User: A histidine sits on a strand of this target, a bacterial HicA family toxin from an addiction module, near two threonines in a loop. How does a nanobody engage that surface?

The target sequence is: MPKLPALTAKELVRVLKRTGFQEDRQKGSHLILIHPTTKRRAVVPVHAGRTLKLPLLRTIIEKDMGITVAEFLRLLKRH

The starting nanobody is: QVQLQESGGGSVQAGGSLRLSCVASGSISSIIQMDWYRQAPGKQRELVAGIAGEVFIFYGDFVKGRFTISRDNAKNTVYLQMDSLKPEDTAVYYCAAKELLRSGKFYEYWGHGTQVTVSS

Advisor: The structures and outcomes here all come from a structural model, so they are plausible predictions that no measurement has checked. Numbering runs sequentially along each chain, without an antibody scheme.

That histidine is the target's His35. The binder's Gln33 hydrogen bonds to it and to the target's Thr37, while the binder's Phe56 and Phe58 lie against it. Nearby target helices carry Lys17, Arg18, Thr19, Glu71 and Leu75. Each mutant is compared with the template, meaning the best design so far, initially this one.

User: Is E108K predicted to reduce binding to the target?

Advisor: Yes, sharply, and the model cannot place the mutant with confidence. The binder's Glu108, in CDR3, has no steady target contact, so no lost interaction explains the cost of reversing its charge.

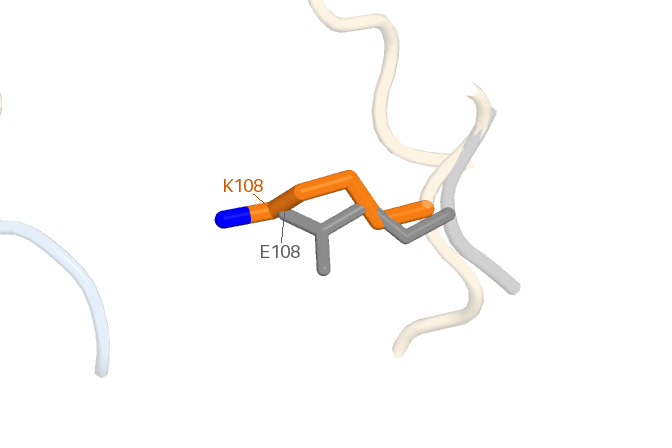
E108K is overlaid on the template's pose with no target residue close enough to draw; close-ups show old side chains gray, new ones orange and target residues blue. Throughout, dashed lines are the polar contacts of just the one model drawn; some don't hold up in repeat predictions, and the text doesn't count them.

User: Is the I32Y mutant expected to bind more tightly than the template?

Advisor: No, much less tightly, with no reliable pose. The binder's Ile32, in CDR1, rests against the target's helical Arg18. Tyrosine's large ring may not fit there.

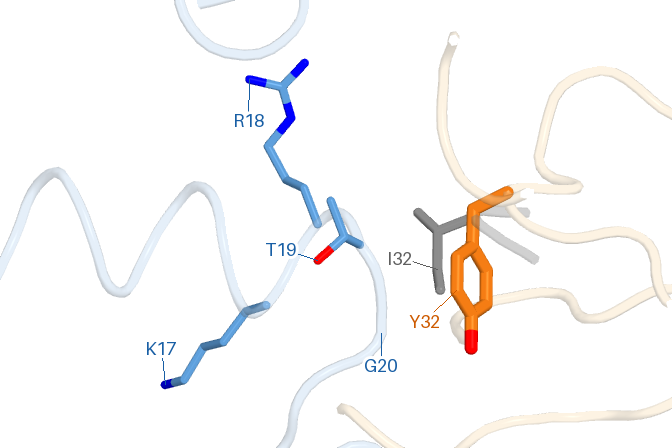
I32Y is shown with the target's Lys17, Arg18, Thr19 and Gly20.

User: True or false: I28T+K98I+E108K would cost some predicted binding.

Advisor: True, a great deal, and the pose becomes uncertain. The binder's Lys98, in CDR3, hydrogen bonds to the target's Thr37, which an isoleucine side chain cannot do; its Ile28, in CDR1, makes no steady contact. E108K is already costly alone, so the other changes cannot be judged.

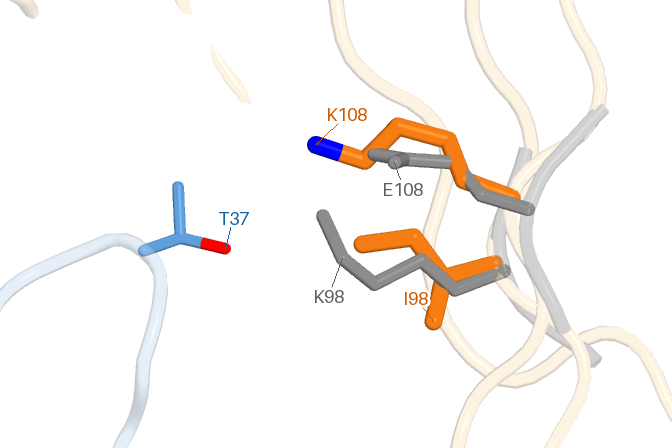
K98I and E108K are overlaid on the template's pose, beside the target's Thr37.

User: Does I32V+F56M+E108K weaken modelled binding?

Advisor: Yes, severely, leaving no trustworthy pose. Valine shortens the binder side chain touching the target's Arg18. Methionine replaces the CDR2 ring lying against the target's His35, Thr38 and Arg40. Again, E108K obscures what those two do.

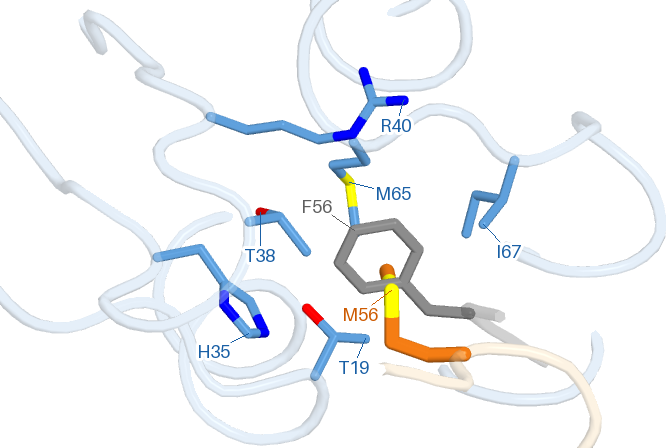
F56M is shown among the target's Thr19, His35, Thr38, Arg40, Met65 and Ile67.

User: Is I32V+F56M+Y107E predicted to bind more tightly than the template?

Advisor: Yes, more tightly, and it becomes the template. The binder's Val32 keeps the contact with the target's Arg18. Its Met56 stays against the target's His35, but trades Thr38 and Arg40 for Phe21 and Ile67. A flexible, nonpolar chain plausibly reaches this hydrophobic patch better than a rigid ring. Binder position 107, in CDR3, has no steady contact before or after. No single change can claim the gain.

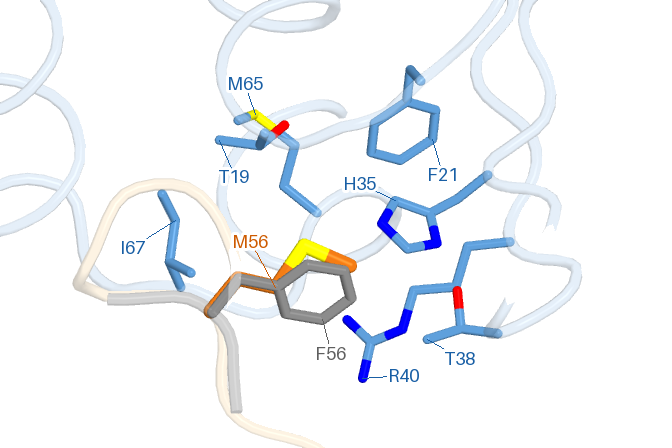
F56M is shown with target residues including Phe21, His35, Arg40 and Ile67.

User: True or false: on this template, I28T+K98I+E108K would lose predicted binding.

Advisor: True, the loss is large and the placement unreliable. The binder's Lys98 now only grazes the target's Pro36 and Thr37, and its Ile28 and Glu108 lack steady contacts, so the interface offers little explanation.

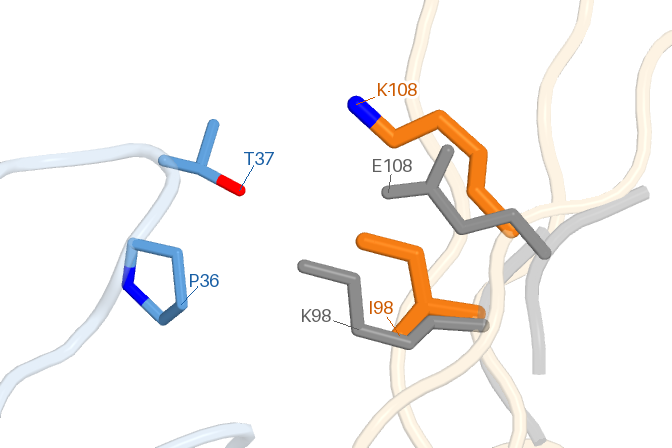
K98I and E108K are overlaid on the template's pose, near the target's Pro36 and Thr37.

User: Is G53V+F58Y+F106S expected to reduce binding?

Advisor: Yes, greatly. In the binder's CDR2, Val53 presses against the target's Thr19 and Leu75, which glycine only brushes. The binder's Tyr58 keeps the target's Thr37 and Thr38 but loses His35. In CDR3, Phe106 covers the target's Gly20, Phe21 and Gln22, whereas serine just skims Gln22.

The binder's Val32, Gln33 and Val55 also lose their contacts with the target's Arg18, His35 and Ile67, respectively. That suggests the whole binder shifts, though the responsible change is unclear.

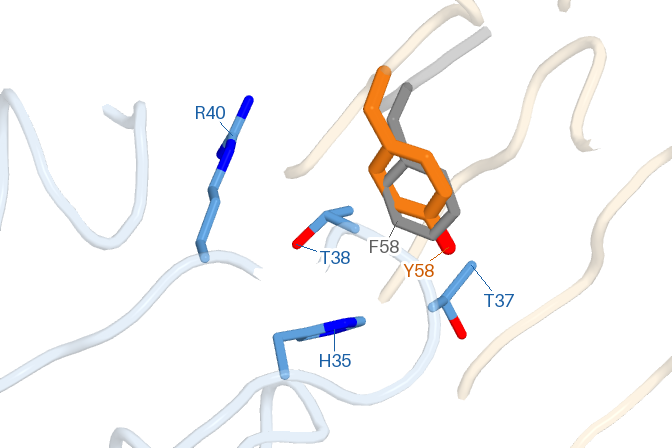
F58Y is shown with the target's His35, Thr37, Thr38 and Arg40.

User: Does the model have S30G binding more tightly than the template?

Advisor: No, about as tightly, so the template stays. Binder position 30, in CDR1, makes no steady target contact as serine or glycine, which fits the small effect.

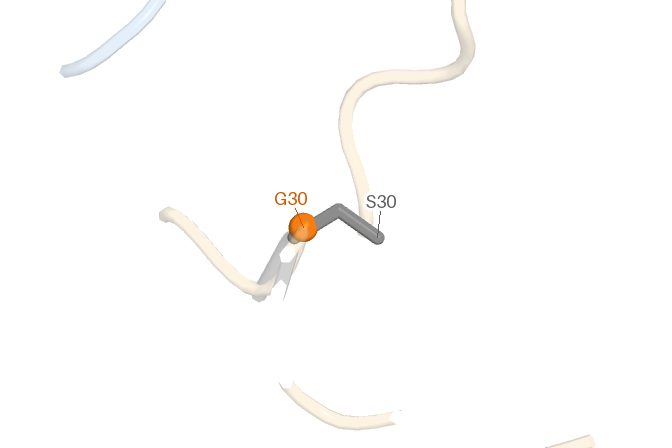
S30G is shown with no target residue close enough to draw.

User: True or false: D35Y+E54D+V55M would give up predicted binding.

Advisor: True, much of it, and no dependable pose remains. The binder's Asp35, in CDR1, lightly touches the target's Thr37. In CDR2, its Glu54 forms a salt bridge with the target's Arg78, and its Val55 nestles against the target's Ile67, Glu71 and Leu75. Aspartate keeps the charge with less reach, while tyrosine and methionine add bulk. Crowding is a possible cause.

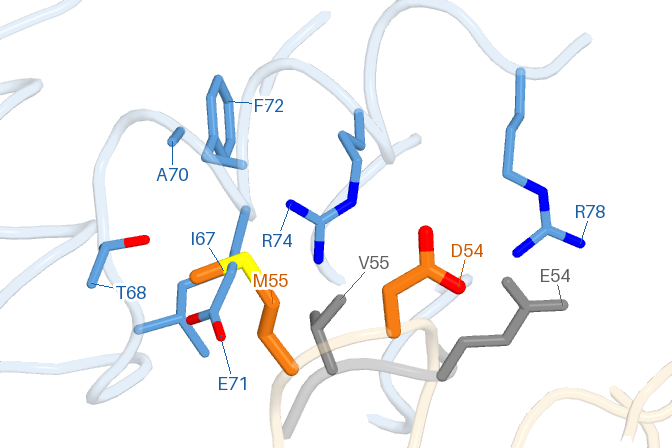
V55M and E54D are overlaid on the template's pose, near target residues including Ile67, Glu71 and Arg78.

User: Does G53F+L100W+F106I lower predicted binding?

Advisor: Yes, steeply, and the model finds no convincing placement. The binder's Gly53 lies close to the target's Arg18, Thr19, Leu75 and Arg78, probably leaving little room for a ring. Tryptophan enlarges the CDR3 leucine touching the target's Lys17, and isoleucine removes the binder's flat ring at 106. Any of these could contribute.

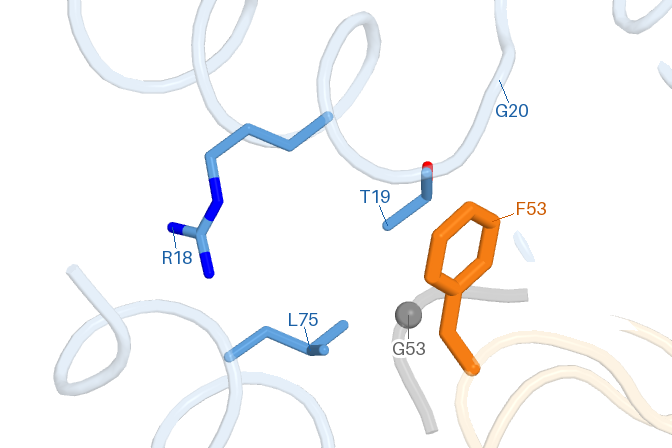
G53F is shown with the target's Arg18, Thr19, Gly20 and Leu75.

User: Would V32E+D35K+E54Q be expected to bind more tightly than the template?

Advisor: No, far less tightly, with an uncertain pose. Glutamate might seem a natural partner for the target's Arg18, but it replaces a nonpolar contact. Lysine reverses a charge near the target's Thr37, and glutamine cannot form the salt bridge to its Arg78. Their effects cannot be separated here.

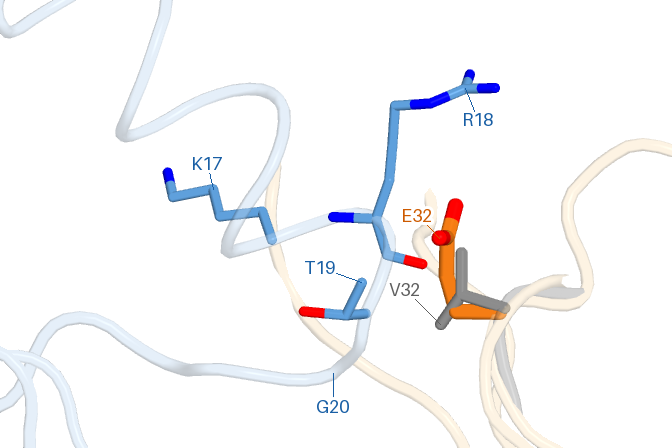
V32E is overlaid on the template's pose, beside the target's Lys17, Arg18, Thr19 and Gly20.

User: True or false: S30G+E54G+E108K would cost predicted binding.

Advisor: False; it gains, and all three changes enter the template. None of the new residues makes a steady target contact, and the salt bridge from the binder's Glu54 to the target's Arg78 disappears, so that bridge looks dispensable. Glycine might let CDR2 settle differently, but the contacts do not explain the gain. E108K, so costly earlier, evidently depends on the sequence around it.

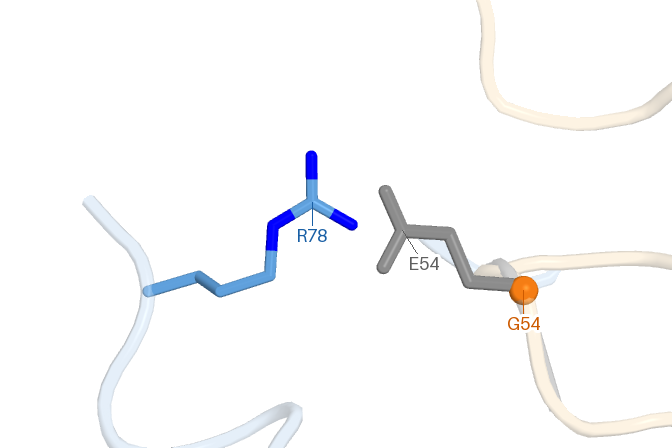
E54G is shown with the target's Arg78.

User: Is L100I predicted to reduce binding?

Advisor: Yes, by a lot. The binder's Ile100 still touches the target's Lys17, as leucine does, but its Met56 loses a contact with the target's Arg40 that this template has. Isoleucine branches closer to the backbone, which may nudge CDR3 and alter how the binder sits.

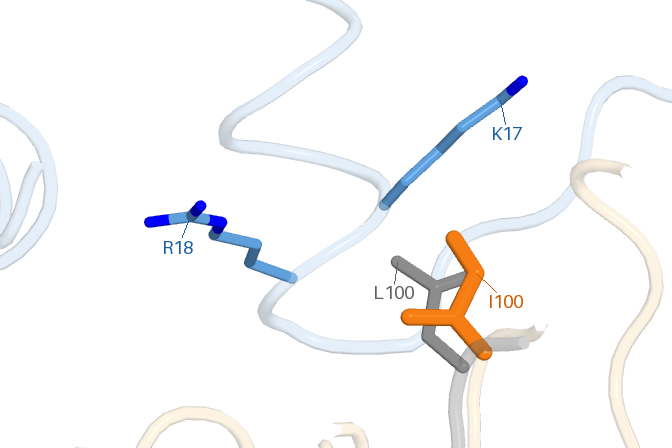
L100I is shown with the target's Lys17 and Arg18.

User: Is the D35K mutant modelled as binding more tightly than the template?

Advisor: No, much less tightly, and its position on the target is unresolved. The binder's Asp35 makes only a glancing contact with the target's Thr37. A longer, positive side chain may crowd that loop or disturb the binder itself. All the mutants replacing this aspartate with something larger fare poorly.

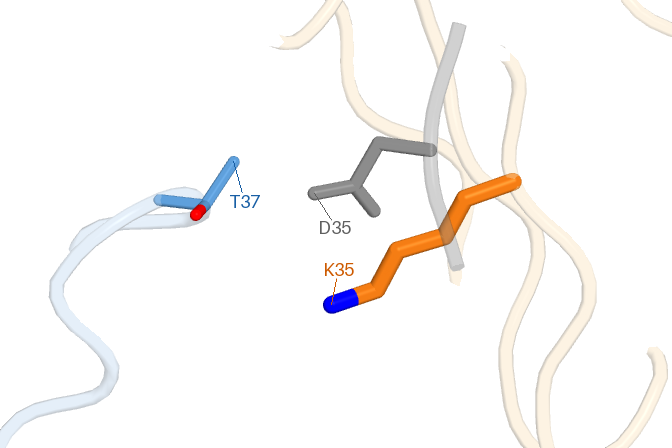
D35K is shown with the target's Thr37.

User: True or false: K98I would sacrifice predicted binding.

Advisor: False; binding improves, and the change joins the template. The binder's Lys98 brushes the target's Gly20, Pro36 and Thr37, while isoleucine brushes only Thr37. The binder's Phe106 also moves from the target's Gly20 and Phe21 to Lys17. Removing a charge with no strong partner may help CDR3 settle. The earlier losses with K98I involve other changes and other templates.

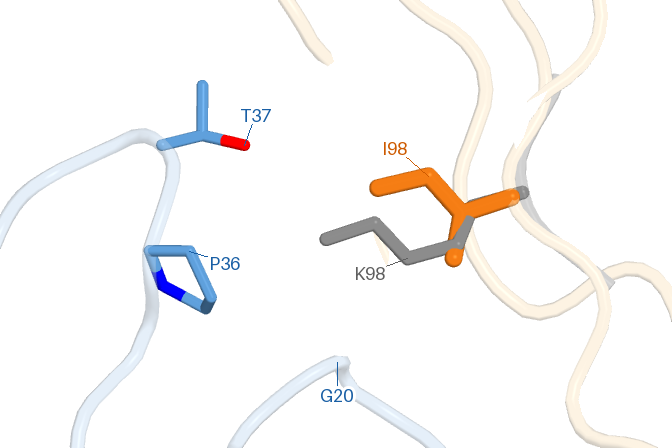
K98I is shown with the target's Gly20, Pro36 and Thr37.

User: Does V55L+F58L+L100V reduce the computed binding?

Advisor: Yes, heavily, with no credible pose. All three binder residues stay hydrophobic but change shape. Position 55 grows against the target's Ile67, Glu71 and Leu75; position 58 loses its ring over the target's His35, Thr37 and Thr38; and position 100 shortens beside the target's Lys17. Hydrophobicity alone seems insufficient.

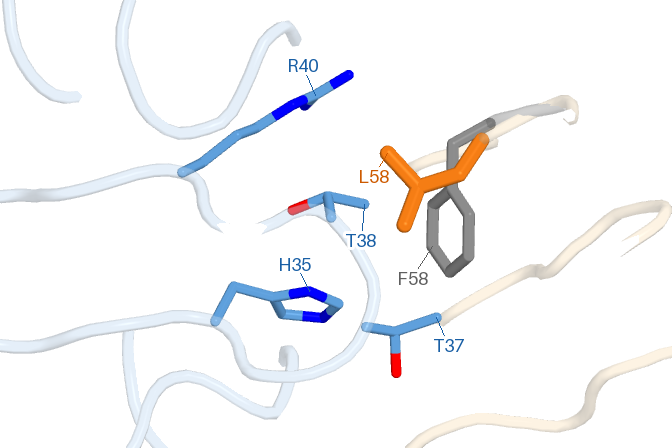
F58L is overlaid on the template's pose, near the target's His35, Thr37, Thr38 and Arg40.

User: Is V32F+F58G+L100I predicted to bind more tightly than the template?

Advisor: No, far less tightly, and the model cannot settle on a pose. Phenylalanine puts a ring beside the target's Arg18, as the unfavorable I32Y does. Glycine strips away the side chain covering the target's His35 and neighboring threonines. L100I is costly alone on the previous template, so the blame may be shared.

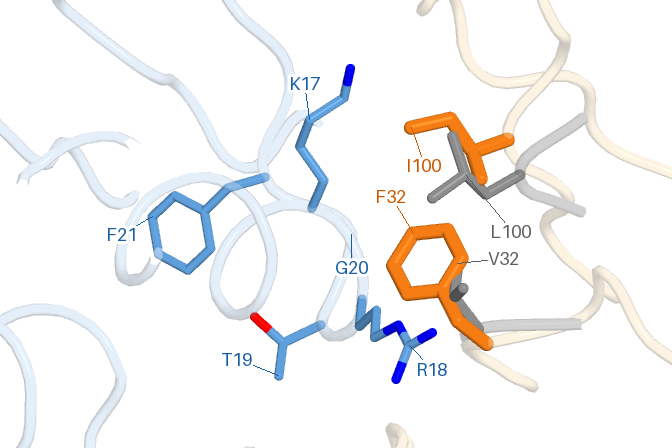
V32F and L100I are overlaid on the template's pose, near target residues Lys17 through Phe21.

User: True or false: V32N+G53M+F106P would cost predicted binding.

Advisor: True, a large amount, and the pose is in doubt. In the template, the backbone of the binder's Gly53 hydrogen bonds to the target's Arg78, a close approach that methionine could obstruct. Asparagine makes the contact with the target's Arg18 polar. Proline removes the ring against the target's Lys17 and Gln22 and constrains CDR3. None is tested alone.

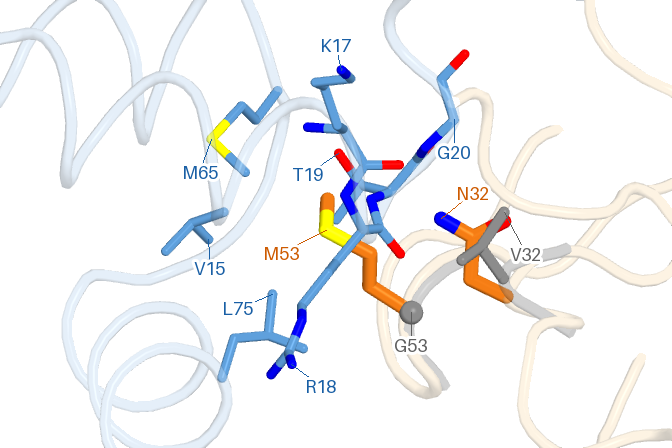
G53M and V32N are shown with target residues including Arg18, Thr19, Met65 and Leu75.

User: Which design comes out best overall?

Advisor: The template carrying S30G+I32V+E54G+F56M+K98I+Y107E+E108K. It is predicted to bind far better than the starting nanobody, with a confidently modelled interface.

Its sequence is: QVQLQESGGGSVQAGGSLRLSCVASGSISGIVQMDWYRQAPGKQRELVAGIAGGVMIFYGDFVKGRFTISRDNAKNTVYLQMDSLKPEDTAVYYCAAIELLRSGKFEKYWGHGTQVTVSS

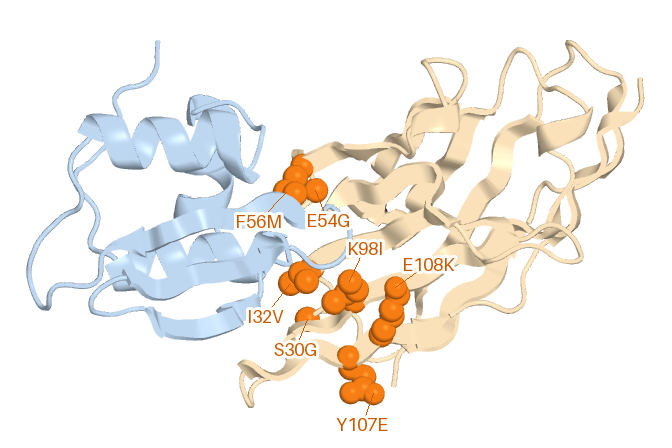
The final complex shows the target in pale blue, the binder in pale orange and side chains that differ from the start as orange spheres.

User: What does this target want from a binder?

Advisor: The predictions favor closely fitted, mostly nonpolar contacts around the target's His35. The binder's Gln33 supplies hydrogen bonds to His35 and Thr37, its Phe58 covers those target residues and Thr38, and its framework Leu47 also meets Thr37. A flexible Met56 on the binder reaches the target's Phe21, His35, Arg40, Met65 and Ile67.

Along the target's helices, they favor compact binder residues: Val32 at Arg18, Ala52 at Thr19, and Val55 at Ile67, Glu71 and Leu75. The binder's Gly53 offers its backbone to the target's Arg78, with no salt bridge needed. In CDR3, they favor Leu100 at the target's Lys17, Phe106 at its Lys17 and Gln22, and isoleucine over lysine at binder position 98.

The clearest things to avoid in the binder are tyrosine at 32, lysine at 35 and isoleucine at 100. Adding bulk at 53 or 55 and replacing the phenylalanines at 58 or 106 also look unfavorable, though that evidence comes only from combined changes. Even changes outside the interface, such as E108K, need judging afresh on each template.